Editing a minibinder against a bacterial antibiotic biosynthesis monooxygenase

The target is a bacterial antibiotic biosynthesis monooxygenase.

Target sequence: MYTLIARWTIKEDCAPQACTALRQLARAVRKNEPDTLLYLIHLPDPKGLSLPTQSPLVVTFFEVYRNKAAFLAHLNGKIFQAFVARHRDLFLTTTATGDDGKPVVSPFVLVDALRREAGYVRRAAATG

Starting minibinder sequence: GLTKKELIEKSTKIYREKLAALKKNGTKDQPKEFQQRFHAAMERGKNDKEQLEDILILLKHGV

All structures and effects on binding described here are computed, not measured.

Trial 1 makes the binder edits A21S+H61F, and the pair comes out ahead of the starting design in the prediction. In the first helix, S21 keeps alanine's contact with target T94 and adds a hydrogen bond to the backbone of target T95. In the binder's tail, F61 still rests against target L75 but gives up histidine's hydrogen bond to target N76. Binder I57 also gains contact with target L72, while binder V63 loosens from target V109 and V111. Either the added hydroxyl or the more hydrophobic ring could be responsible. Both edits carry forward into the reference, the best design so far, on which each new trial is built and judged.

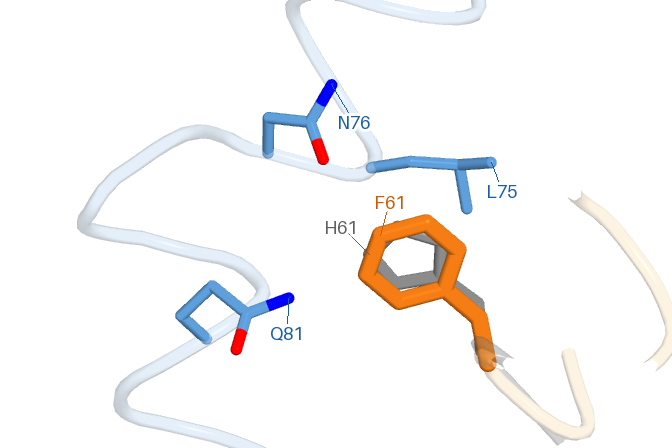
H61F beside target L75, N76 and Q81, with the old side chain in gray, the new one in orange and target residues in blue. The close-ups each come from a single predicted structure, whose polar contacts are dashed; the description keeps to bonds found in a majority of the models.

Trial 2, L58Y in the third helix, is computed to be strongly unfavorable. Leucine sits against target F71 and V111, whereas the tyrosine variant cannot be placed reliably on the target. A larger ring with a polar tip probably fits this hydrophobic spot poorly, and L58 stays.

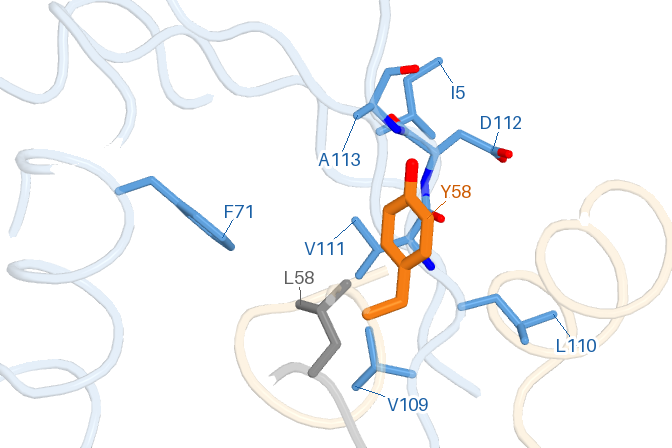
L58Y laid onto the reference pose, with target I5, F71 and V109 through A113.

With E17R, trial 3 comes out far behind in the prediction. From the first helix, E17 lies against target A96 and T97 and hydrogen bonds to both the backbone and side chain of T97. No dependable complex emerges with arginine. It is longer, oppositely charged and a hydrogen bond donor, so it likely cannot stand in for glutamate's accepting oxygens.

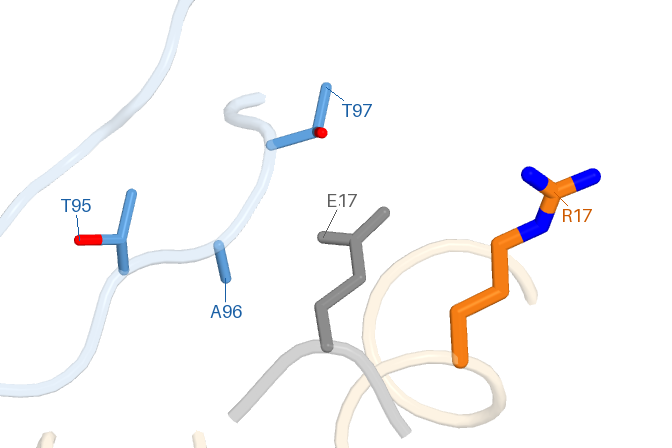
E17R overlaid on the reference pose near target T95, A96 and T97.

Trial 4 combines E17F+Q30V and is computed to be highly unfavorable. Phenylalanine cannot make glutamate's hydrogen bonds to target T97, and valine cannot make the one from Q30, in the second helix, to target T9. The binder's position becomes uncertain, and either loss could be the cause.

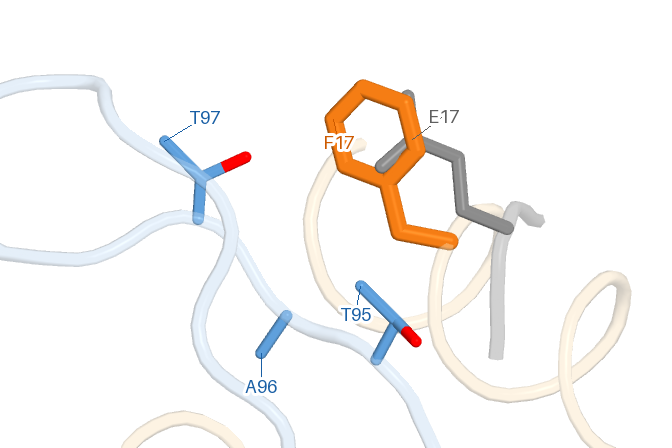
E17F with target T95, A96 and T97.

S21L, in trial 5, falls far behind the reference in the prediction. Serine fits against target T94 while bonding to the T95 backbone, and the leucine variant finds no convincing arrangement. The helix probably passes too close to the target here for a bulky side chain with no polar group.

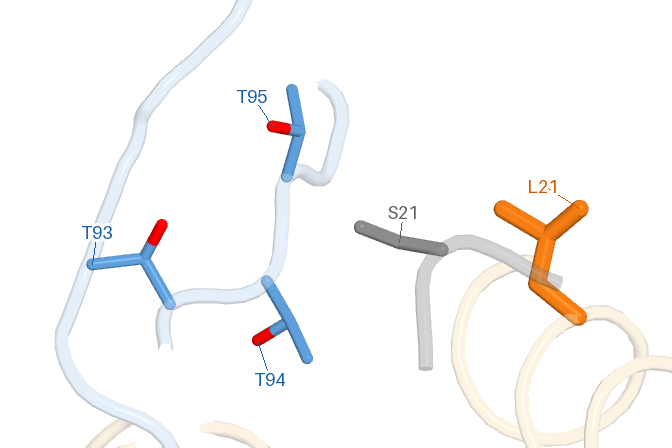
S21L laid onto the reference pose beside target T93, T94 and T95.

Trial 6 tries K18R+S21I, which is computed to be very unfavorable. In the reference, the first helix's K18 lies along target T94 and A96 and hydrogen bonds to target S106. The variant's structure is too uncertain to read. Isoleucine removes the hydroxyl at position 21 and arginine brings a broader tip to position 18, so crowding is plausible at either site.

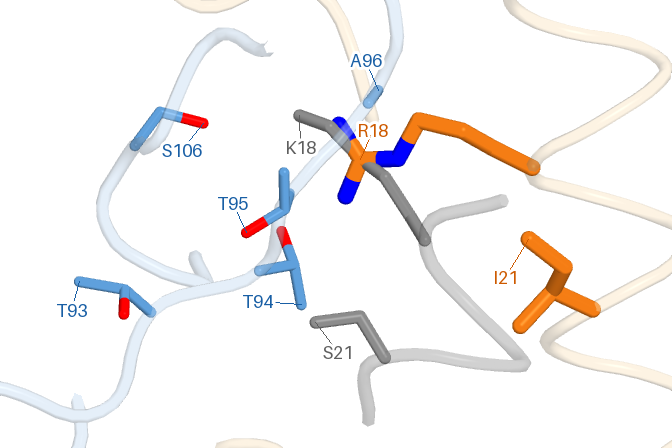
K18R+S21I on the reference pose, with target T93 through A96 and S106.

In trial 7, E17Q comes out far behind in the prediction. Glutamine is nearly the same shape as glutamate, yet the binder no longer docks in a trustworthy way. The edit removes the charge and replaces an accepting oxygen with a donating nitrogen. This suggests that the hydrogen bonds to target T97 depend on the carboxylate itself.

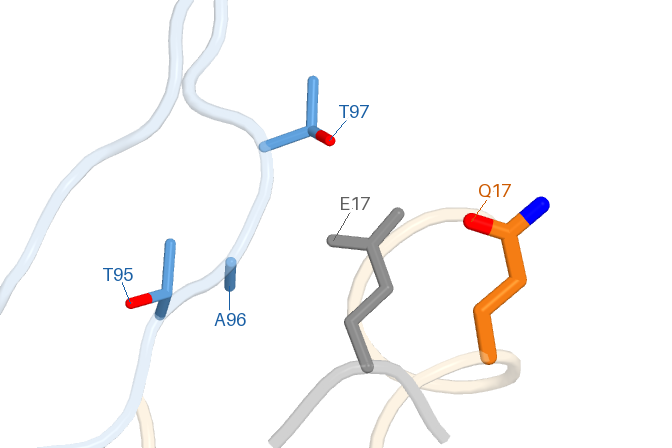
E17Q superimposed on the reference pose by target T95, A96 and T97.

Trial 8, S21T+R37H, comes out about level in the prediction. T21 preserves serine's contacts with target T94 and T95, as its hydroxyl would allow. In the second helix, H37 still leans on target L110, but a hydrogen bond to target D112 replaces arginine's salt bridge. The close approach of like charges at target R7 disappears, and binder D54 settles against target K68. These gains and losses may cancel, and neither edit is kept.

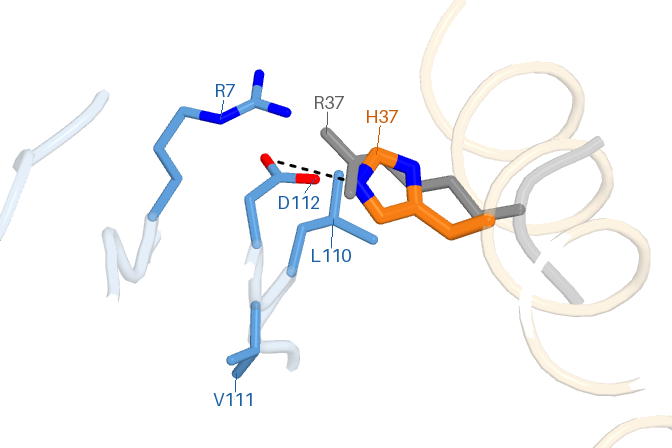
R37H among target R7, L110, V111 and D112.

The prediction is essentially unchanged by K18Q in trial 9. Glutamine holds on to target T94 but loses lysine's contact with target A96 and its hydrogen bond to target S106. Those interactions seem to contribute little, in contrast to those of neighboring binder residue E17. The reference keeps K18.

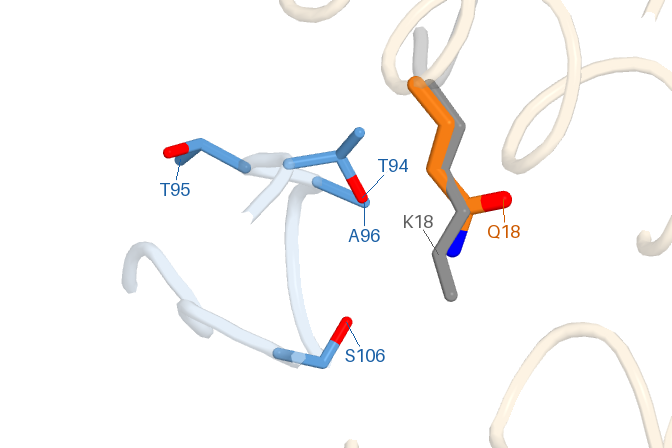
K18Q with target T94, T95, A96 and S106.

Trial 10 places E50Q in the third helix and is computed to be roughly neutral. A salt bridge to target K68 dwindles to a glancing contact. Binder D54 also pairs with that lysine in the reference, which may make E50's charge dispensable. The edit is not carried forward.

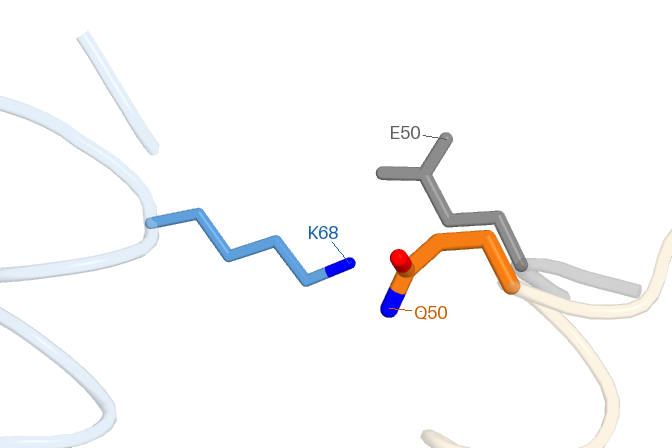
E50Q next to target K68.

V63Q, at the binder's last residue, puts trial 11 ahead in the prediction. Valine only grazes target P107, V109 and V111. Glutamine instead lies against target V104, and its backbone hydrogen bonds to target Q81. Binder F61 also gains contacts with target F71 and V111. The benefit may therefore come from a rearranged tail that seats the aromatic ring more fully, as well as from glutamine itself. The reference now carries A21S+H61F+V63Q.

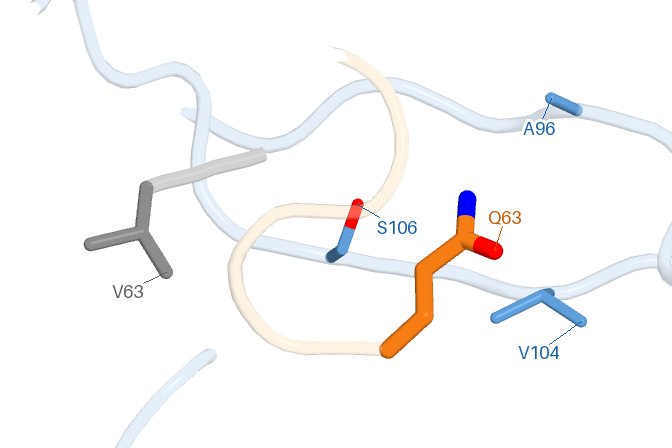
V63Q, with the previous binder laid onto the new pose, near target A96, V104 and S106.

Trial 12 pairs H39N+L58Y and is computed to be sharply unfavorable. H39, in the second helix, has no consistent partner on the target, while L58 meets target F71 and V111. The variant yields no reliable binding geometry. Since L58Y does the same alone in trial 2, tyrosine is the likely cause, and little can be learned about H39N.

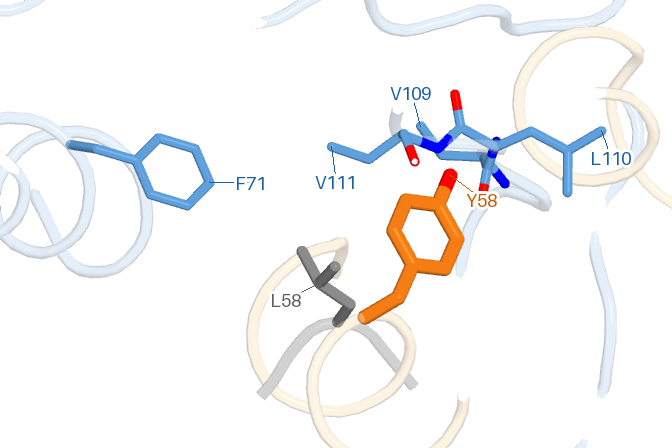
L58Y placed on the reference pose with target F71, V109, L110 and V111.

Trial 13, K32Q, comes out behind in the prediction. Neither residue at this second-helix position makes lasting contact with the target. Elsewhere, binder S21 gains packing against target T95, and binder K18 loses its hydrogen bond to target S106. That bond is lost without clear cost in trial 9, so the contacts do not explain this result.

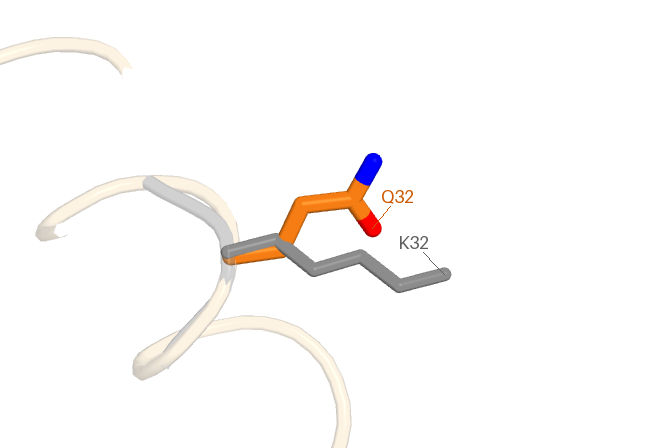
K32Q, with no target residue close enough to draw.

On its own in trial 14, S21I is computed to be strongly unfavorable. Isoleucine cannot supply serine's hydrogen bond to the target T95 backbone, and the binder's placement is left unresolved. Threonine also branches close to the backbone and is tolerated in trial 8, so extra bulk and the missing hydroxyl are likelier causes than branching. This edit could also be enough to account for trial 6.

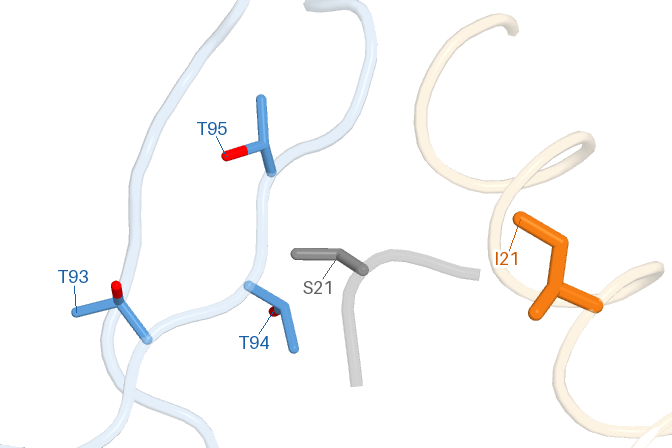
S21I overlaid on the reference pose at target T93, T94 and T95.

E17Y leaves trial 15 far behind in the prediction. No credible complex replaces the one in which glutamate engages target A96 and T97. Tyrosine can hydrogen bond, but its neutral hydroxyl sits at the end of a large, rigid ring. Like the other replacements at this position, it points to a need for a compact, negatively charged acceptor.

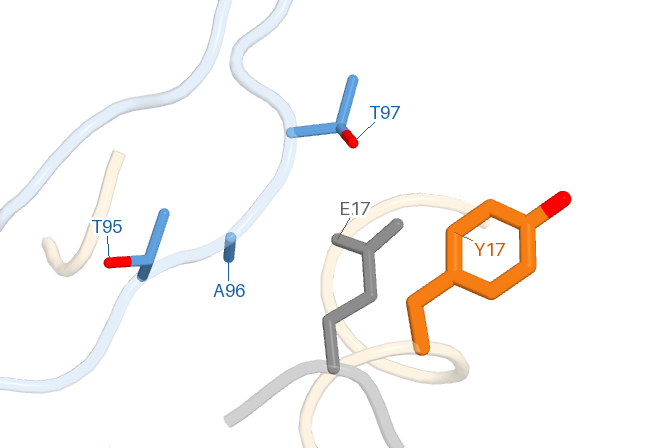
E17Y laid onto the reference pose with target T95, A96 and T97.

Trial 16 makes the edit R37L, which is computed to be unfavorable. Leucine retains the contact with target L110 but loses arginine's salt bridge to target D112 and its hydrogen bond to the target V111 backbone. Removing a positive charge from beside target R7 apparently does not compensate. Histidine keeps a bond to D112 in the level result of trial 8, suggesting that a polar link matters here.

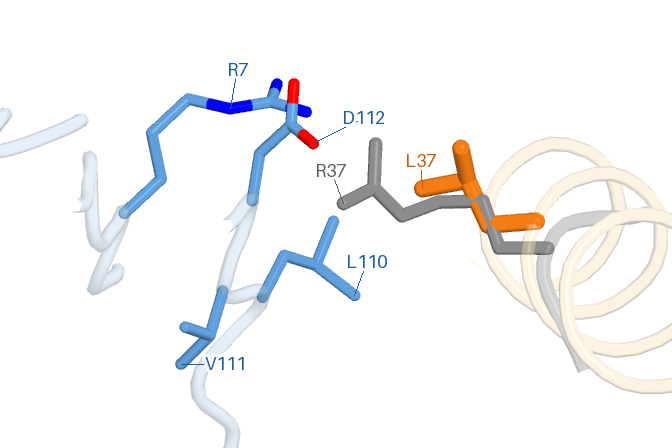
R37L among target R7, L110, V111 and D112.

In trial 17, G26A+I57T comes out a long way behind in the prediction. G26, in the loop after the first helix, only brushes target L92, while I57 in the third helix rests on target L72. The variant cannot be positioned with confidence. Alanine may restrict a turn that needs glycine's flexibility, or the smaller, more polar threonine may weaken the hydrophobic contact. The trial cannot separate these possibilities.

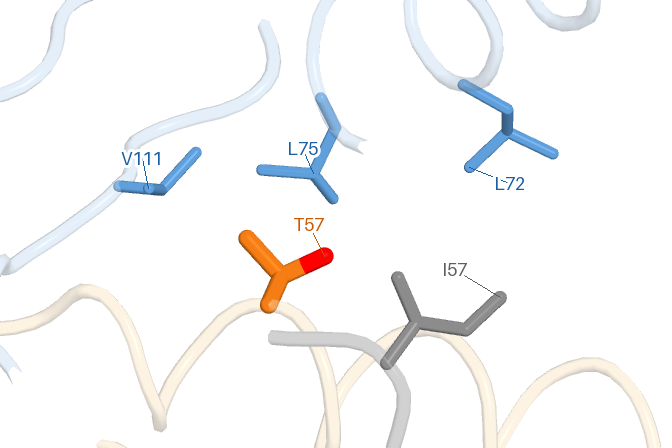
I57T on the reference pose beside target L72, L75 and V111.

Trial 18, K18L+S21N, is computed to be markedly unfavorable. L18 keeps only the contact with target T94, while N21 retains serine's interactions and adds packing against target T95. Farther off, binder L22 loses its contacts with target L92 and T94, and binder Q63 loses its backbone bond to target Q81. The larger asparagine may nudge the helix out of place, though leucine could contribute too. Preserving a local hydrogen bond does not ensure that the surrounding interface survives.

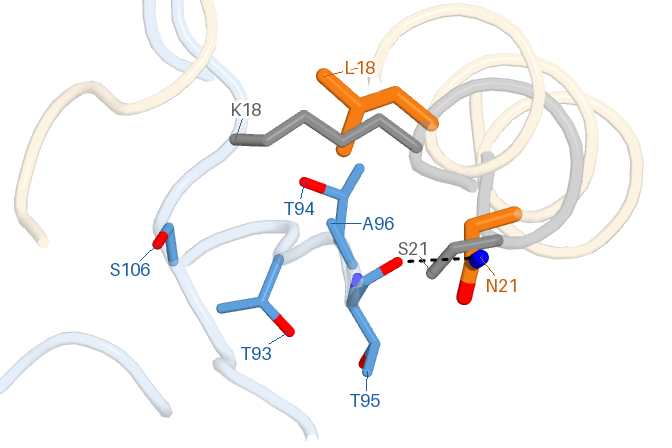
K18L+S21N with target T93 through A96 and S106.

With Q63L, trial 19 lands far behind in the prediction. The reference tail engages target Q81 and V104, but the leucine variant has no well-defined place on the target. Leucine may favor a different path for the tail. Valine is also hydrophobic and allows a complex in earlier designs, however, so the contacts do not fully explain the size of the drop.

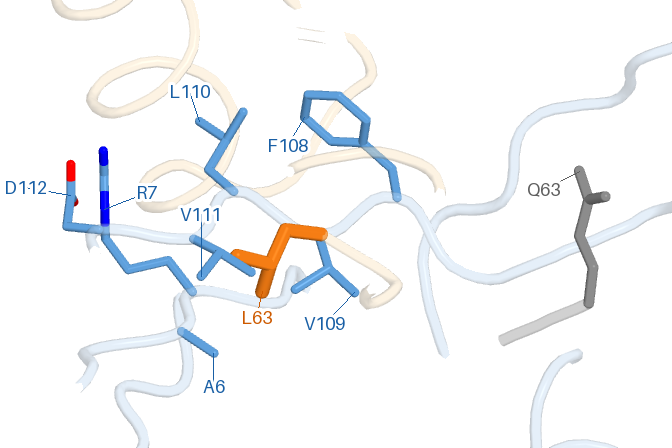
Q63L laid onto the reference pose with target A6, R7 and F108 through D112.

The best design overall is the reference from trial 11, A21S+H61F+V63Q. It comes out ahead of the start in the prediction, and its interface is modelled with confidence.

Final sequence: GLTKKELIEKSTKIYREKLASLKKNGTKDQPKEFQQRFHAAMERGKNDKEQLEDILILLKFGQ

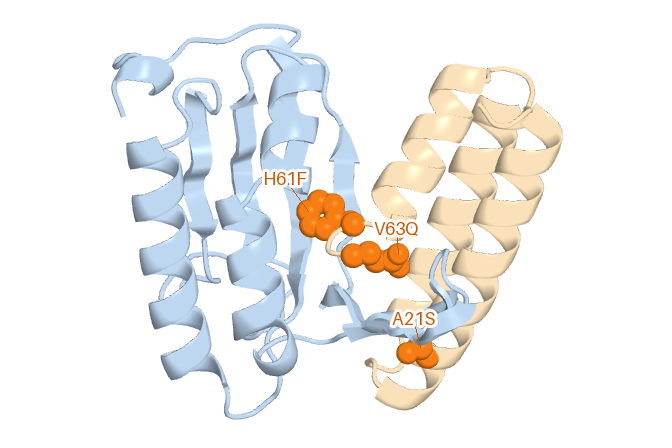
The whole final complex, with the target in pale blue, the binder in pale orange and the side chains changed by A21S+H61F+V63Q as orange spheres.

Along the target strand from T94 to T97, the predictions favor a close polar fit to the binder's first helix. They prefer glutamate at binder position 17, where arginine, tyrosine and even glutamine each cost a great deal. At position 21 they favor a small residue, with serine or threonine able to reach the target backbone, and they strongly disfavor leucine and isoleucine. Binder K18 and E50 are more forgiving, as each accepts glutamine.

On the target's hydrophobic surface, the favored design places binder I57 against target L72 and binder L58 against target F71 and V111. Binder F61 ends up among target W8, F71, L75, F80, V109 and V111, although its benefit is never separated from that of S21. The predictions also favor glutamine at binder position 63 and a polar side chain at position 37 that can reach target D112. They argue against tyrosine at 58, leucine at 37 or 63, and assuming that a binder residue such as K32 is free to change because it has no steady contact with the target.